Mutational analysis of a minibinder against a bacterial YgiT-type zinc finger protein

The chemical problem at this site was to cover nonpolar side chains and satisfy an exposed strand backbone on a surface that also carried acidic and basic groups. The target was a bacterial YgiT-type zinc finger domain-containing protein, and the binder was a 74-residue miniprotein. All structures and binding outcomes were computed with a model, and none was measured.

Target sequence: MICPNCDQNSAHIEKTTQSLKVFGKEEYILIQDIPVTKCDSCHETLFDAQVVKQLDEYRKNPNLAEEKPIRVARFPKVA

Starting binder sequence: GARLLRVRFEDGRLRVLLDEDADDLAEARRSFDRVARFLRRWARKNDAVVEQDGDEIVVTPPAGKELFVPAVNF

Predicted starting complex, target first:
Amino acid sequence: MICPNCDQNSAHIEKTTQSLKVFGKEEYILIQDIPVTKCDSCHETLFDAQVVKQLDEYRKNPNLAEEKPIRVARFPKVA
Amino acid sequence: GARLLRVRFEDGRLRVLLDEDADDLAEARRSFDRVARFLRRWARKNDAVVEQDGDEIVVTPPAGKELFVPAVNF
Repeated sequence: MICPNCDQNSAHIEKTTQSLKVFGKEEYILIQDIPVTKCDSCHETLFDAQVVKQLDEYRKNPNLAEEKPIRVARFPKVA
Repeated sequence: GARLLRVRFEDGRLRVLLDEDADDLAEARRSFDRVARFLRRWARKNDAVVEQDGDEIVVTPPAGKELFVPAVNF
């Protein structure tokens, strides 16, 4: 596809993962399989507007995301 | 990472704002400048309206044009 940044026919869709901070909380949600346009010529990585809108919806309403347990660790203190 | 910019798409317009609550304001500033440069260049190529006022940039794409933004943490 044509890259929106450099106009070369060298862009393609990849998937990426992003953690988003929920509005007004110290809470994060993990969004997987986000489509991103990646260009092999200029190396730019881009979201289209529909993706941006969906990410904003998740931040406003984290209940749209599935609850899953996660493992949490603290980095040990080094003497 | 940490959130750097606020991005909204409403009323057919893309709004990108510097996030004043960002943990790293210097990185947020650099990210905003990169995004704004991209959006101004994109707007020139696509005959779109672009408005910038300090730490906010708003782009109105022409009908039928798909708008893109550099992938930064929102």

In the starting model, binder residues 67 to 71 paired with target residues T45 to A49 through backbone hydrogen bonds. The binder's first helix faced target P4, N5, D7 and E44, while its first strand and terminal F74 lay against the target helix bearing V52, L55 and R59. Each variant carried binder mutations made on the incumbent, the best design up to that point, and was compared with it.

(1) The variant was G1R+A71L. Binder G1 had grazed target S19, and A71 had made a backbone hydrogen bond to target T45 while resting against T45, L46 and F47. Predicted affinity was at parity, and the starting design remained the incumbent. R1 only brushed target Y28, and L71 kept the backbone bond and touched target T45 and F47. The larger side chains apparently found little new surface to bury.

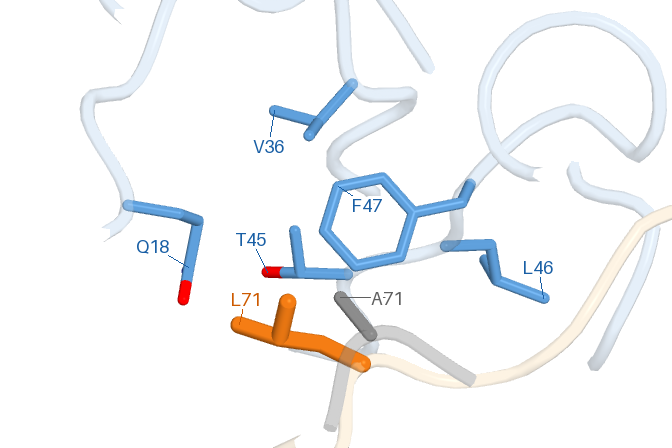
A71L near target T45, L46 and F47, with the old side chain in gray, the new one in orange and target residues in blue. Here and below, any dashes link polar atoms that lie close in one sampled model; the discussion ignores those that don't recur across predictions.

(2) In L67K+V72L, both mutations fell in binder loops, where L67 had made a backbone hydrogen bond to target A49 and the V72 backbone one to target Q18. The pair was expected to weaken the complex greatly and was dropped. The model could not place the binder reliably. A charge beside nonpolar A49 may have been unfavorable, but the two effects were not separated.

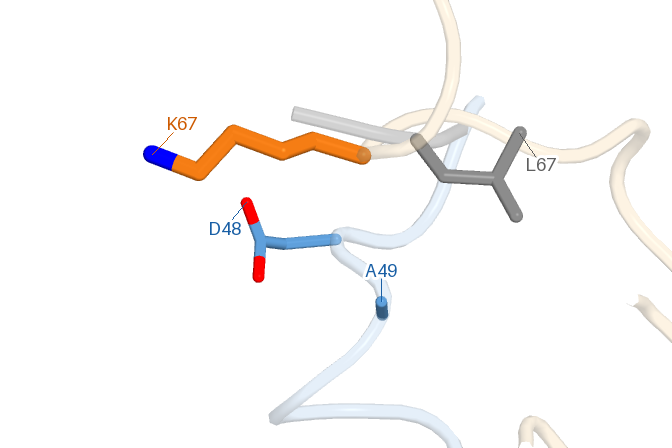
L67K beside target D48 and A49.

(3) Here V69W+F74N was examined. Binder V69, in the pairing strand, had lain against target F47 and bonded to its backbone, while F74 had covered target F47 and L55. Predicted binding was severely diminished, and neither mutation was kept. No dependable complex emerged. Tryptophan could have crowded the strand pairing, and asparagine could have left a hydrophobic patch uncovered.

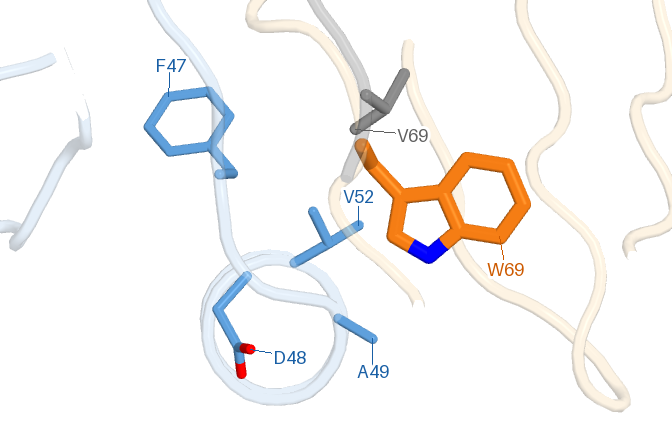
V69W among target F47, D48, A49 and V52.

(4) R6F+E66L replaced binder R6, a first-strand residue with no persistent target contact, and E66, a loop residue pressed against the like-charged target D48. Modelled binding went up, and this variant became the incumbent. L66 still lay against D48, whereas F6 had no lasting partner. Relief of repulsion between carboxylates was the likeliest explanation, although neither mutation was tested alone.

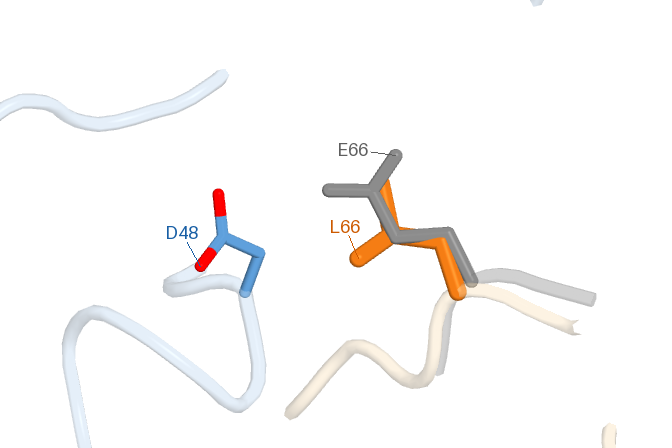
E66L next to target D48.

(5) F38N+A71N altered binder F38, which had reached from the first helix to target P4, N5 and L46, and A71, which had sat against target T45 and F47. The prediction was a large regression from the incumbent. No binding arrangement could be assigned with confidence. Both mutations put polar amides against largely nonpolar surface, where shedding water was probably costly.

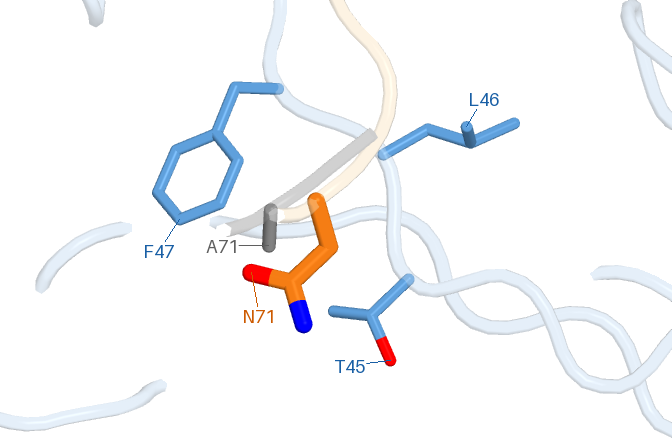
A71N near target T45, L46 and F47.

(6) The variant was V72L+N73H, in the binder's tail, where the V72 backbone had bonded to target Q18 and N73 had skimmed it. Predicted affinity showed a loss, and the incumbent stood. Neither new residue held a target contact, suggesting a loosened tail. Because a complex was still modelled, V72L alone seemed unlikely to explain the collapse of variant 2.

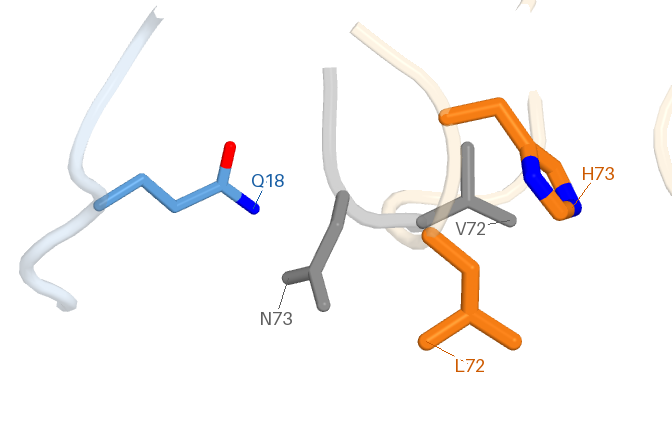
V72L+N73H near target Q18.

(7) R41K+L67P changed binder R41, a helix residue hydrogen-bonded to target N5, and L67, the backbone partner of target A49. The pair was expected to strengthen the complex and was carried forward. K41 preserved the bonds to N5. P67 kept the backbone bond, necessarily through its carbonyl, and now nestled against A49, while binder L66 gained contact with target A49 and Q50. Proline may have stiffened the loop in a favorable shape, though a contribution from K41 could not be excluded.

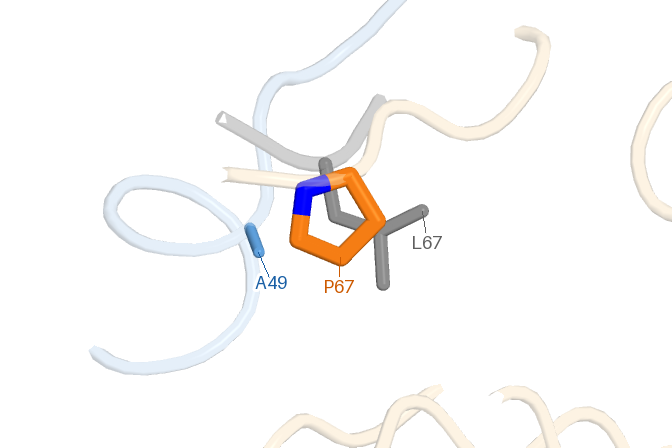
L67P beside target A49.

(8) Here V72S was examined, at the binder position whose backbone had bonded to target Q18. Modelled binding was essentially unaffected, and valine was retained. S72 merely grazed target T45, and both the Q18 bond and the salt bridge from binder R34 to target E44 disappeared. Neither interaction therefore seemed essential.

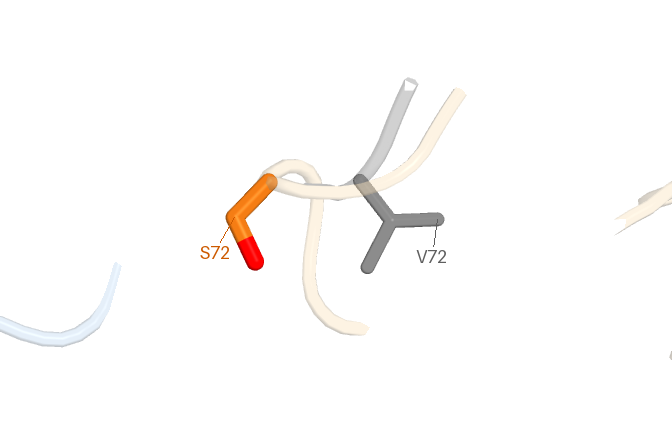
V72S, with no target residue near enough to be drawn.

(9) F68H changed a residue of the binder's pairing strand that had packed against target P4, L46 and D48. Predicted binding went down sharply, and the mutation was discarded. H68 touched the same residues and target F47 as well, so the contacts alone did not explain the loss. The smaller, more polar imidazole was probably a poor substitute for a phenyl ring against proline and leucine.

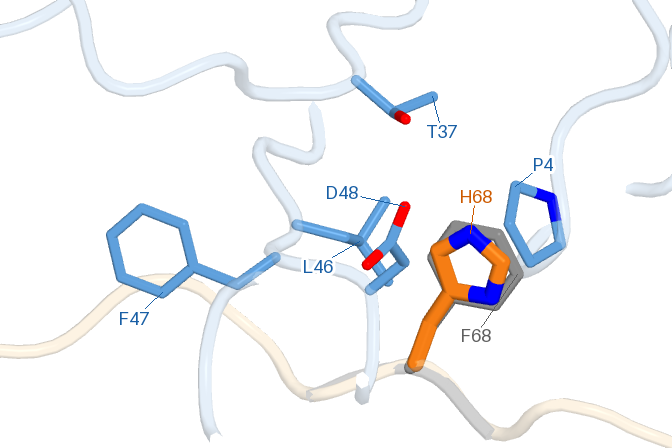
F68H among target P4, T37, L46, F47 and D48.

(10) L14W+N73Y enlarged binder L14, in the second strand, and N73, in the tail, which had made only glancing contact with target V52 and Q18, respectively. The computed result was a major regression from the incumbent. W14 lay against target A49 and V52, and Y73 against Q18, but binder F9 lost its hold on A49 and V52. Tryptophan may have displaced existing packing instead of adding to it.

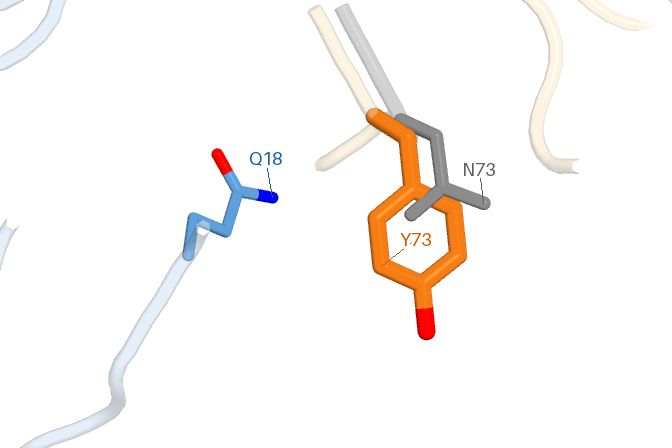
N73Y next to target Q18.

(11) The variant was F9M+K45R. Binder F9, in the first strand, had covered target A49, V52 and K53, and K45, in the first helix, had formed a salt bridge with target D7 and a hydrogen bond to the P4 backbone. Predicted affinity fell, so neither mutation was adopted. M9 no longer reached V52, and R45 kept the salt bridge but bonded to the target N5 backbone instead. Either change in fit could have been responsible.

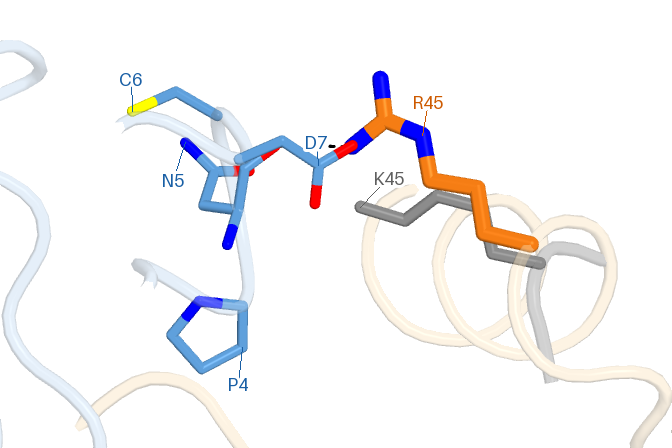
K45R near target P4, N5, C6 and D7.

(12) F38L+P70Y changed binder F38, which had rested on target P4, N5 and L46, and P70, a pairing-strand residue also on L46. The combination was expected to weaken the complex substantially and was set aside. L38 lost steady contact with the target, while Y70 hydrogen-bonded to target N5 and touched E44 and L46. The tyrosine apparently could not compensate for the lost helix packing, and may itself have disturbed it.

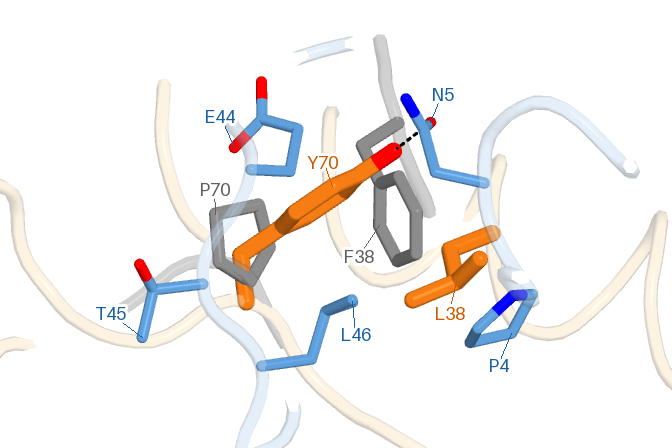
F38L+P70Y facing target P4, N5, E44, T45 and L46.

(13) Here P70D was examined, replacing the binder proline that had lain on target L46. Predicted binding was greatly diminished, and proline was kept. The model found no convincing placement. A carboxylate against leucine and near acidic target E44 was presumably unfavorable, and the backbone restraint of proline was also gone.

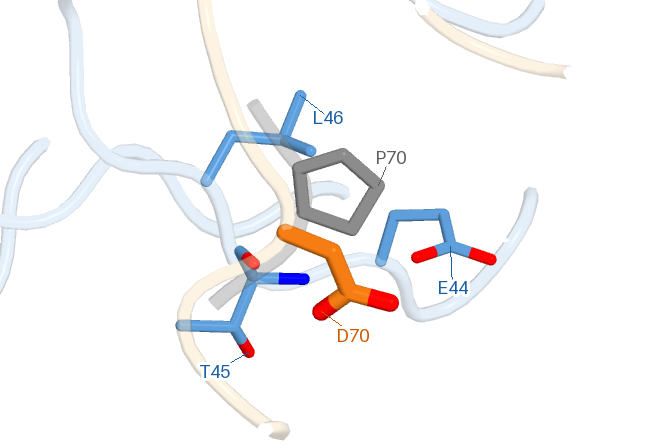
P70D near target E44, T45 and L46.

(14) R34L+F38L altered the binder's first helix, where R34 had formed a salt bridge with target E44 and F38 had covered target P4, N5 and L46. Modelled binding went down steeply, leaving the incumbent in place. The complex could not be reliably modelled. Together with variants 5 and 12, this suggested a need for the phenyl ring at position 38, although that residue was never mutated alone.

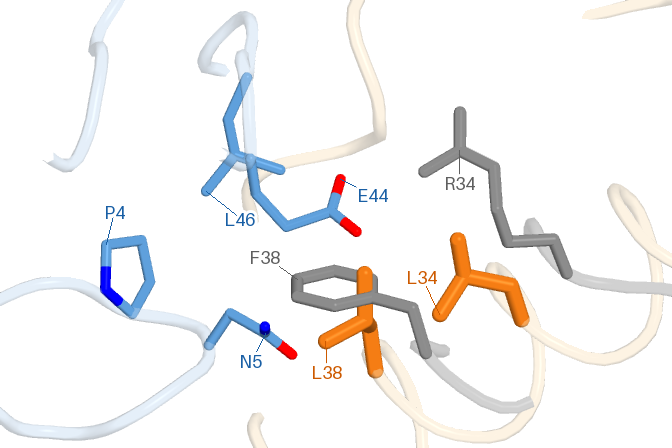
R34L+F38L facing target P4, N5, E44 and L46.

(15) F68H+P70V replaced binder F68 and P70, which had both touched target L46, with F68 also reaching target P4 and D48. The prediction was a large regression from the incumbent, and no trustworthy pose was obtained. F68H had been enough for a large loss in variant 9, so the effect of valine could not be judged.

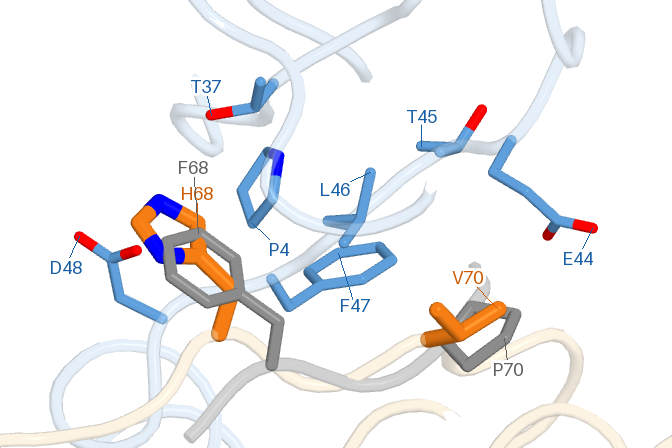
F68H+P70V along target P4, T37 and E44 to D48.

(16) The variant was R34I+F68H, affecting the binder's salt bridge to target E44 and its packing against target P4, L46 and D48. Predicted affinity showed a large loss, and the pair was rejected. I34 had no stable partner, H68 made the same contacts as in variant 9, and binder F38 slipped off target P4. Histidine could again account for the result, leaving the role of position 34 unresolved.

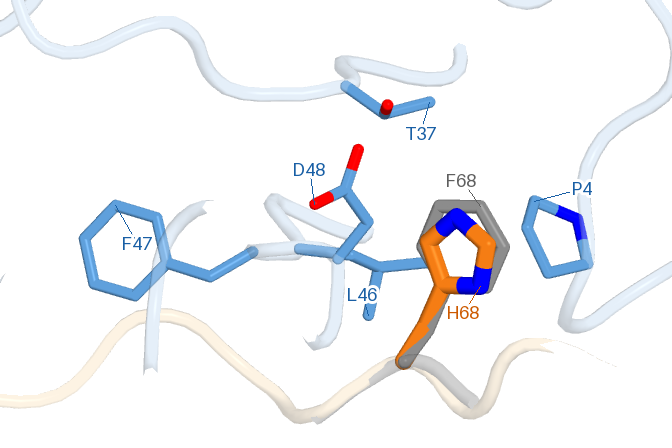
F68H near target P4, T37, L46, F47 and D48.

(17) R8S shortened a residue of the binder's first strand that had lain against target D56 and formed a salt bridge with it. The mutation was expected to strengthen the complex, and the variant became the incumbent. S8 only brushed target V52 and D56, and binder L14 replaced F9 against V52. Binder R3 also lost its contact with the like-charged target K21. The contacts gave no clear explanation, but relief of that repulsion or a better seating of the sheet may have outweighed the salt bridge.

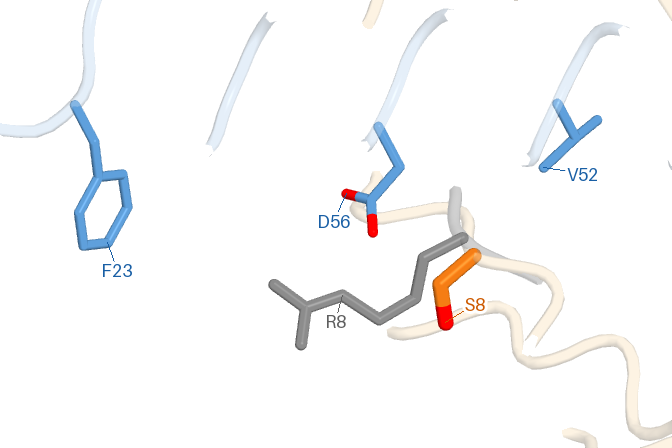
R8S near target F23, V52 and D56.

(18) Here V7A was examined, at a first-strand binder position that had rested on target V52. Predicted binding was practically unaffected, and the incumbent was retained. A7 gave up that packing, but its backbone bonded to target R59. Binder V69 regained contact with target F47, while F74 lost target L20 and V52. These gains and losses may have offset one another.

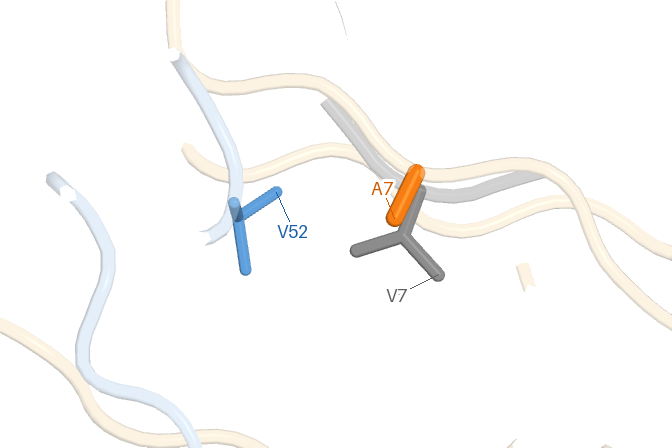
V7A beside target V52.

(19) V49R changed a residue in the binder's third strand that had made no sustained target contact. Modelled binding stayed about the same, and the mutation was not kept. R49 likewise had no partner, so the added charge presumably lay too far from the interface to matter.

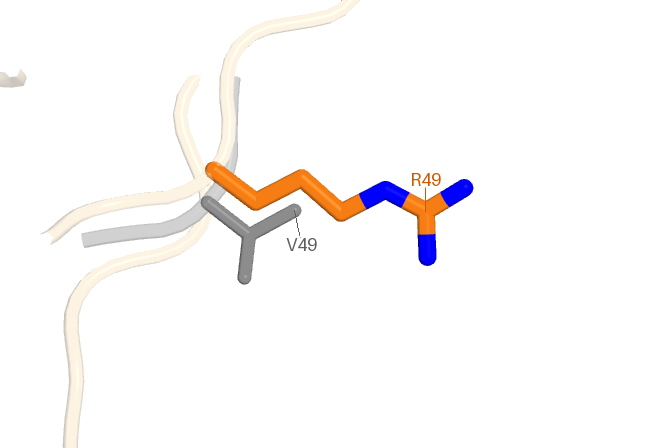
V49R, with no target residue within drawing range.

The best design overall was variant 17, which carried R6F+R8S+R41K+E66L+L67P. Its predicted binding was far better than that of the starting design, and its interface was modelled with confidence.

Final binder sequence: GARLLFVSFEDGRLRVLLDEDADDLAEARRSFDRVARFLRKWARKNDAVVEQDGDEIVVTPPAGKLPFVPAVNF

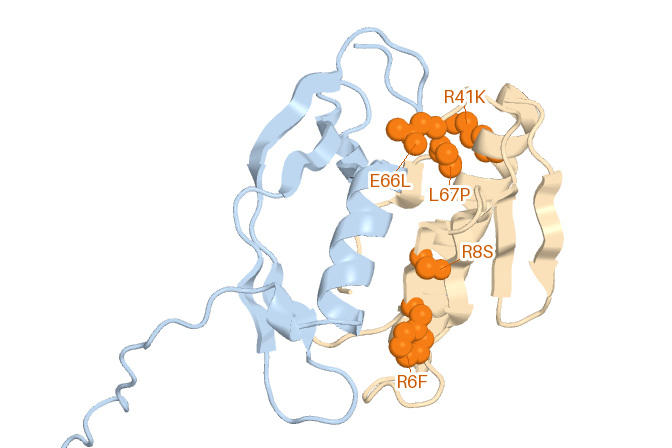
The whole final complex, with the target in pale blue, the binder in pale orange and side chains that differ from the start as orange spheres.

The predictions favored a binder that paired its backbone with target T45, F47 and A49 and covered the surface around target P4 and L46 with nonpolar rings. The clearest preferences, each shown by a single mutation, were for phenylalanine over histidine at binder position 68 and proline over aspartate at 70. Paired mutations also supported keeping binder F38 on that patch, compact V69 in the strand, a nonpolar residue at 71, and F74 against target F47 and L55.

Around this core, the favored designs had leucine at binder position 66 beside target D48, proline at 67 against target A49, and phenylalanine at 9 on the target helix. Lysines at binder positions 41 and 45 served target N5 and D7. Serine was preferred to arginine at binder position 8, while positions 7, 49 and 72 tolerated at least one substitution. The predictions argued against polar or charged groups on the hydrophobic patch and, less directly, against an acid beside target D48 or tryptophan at binder positions 14 and 69. They also gave no assurance that an extra contact or a salt bridge would improve binding.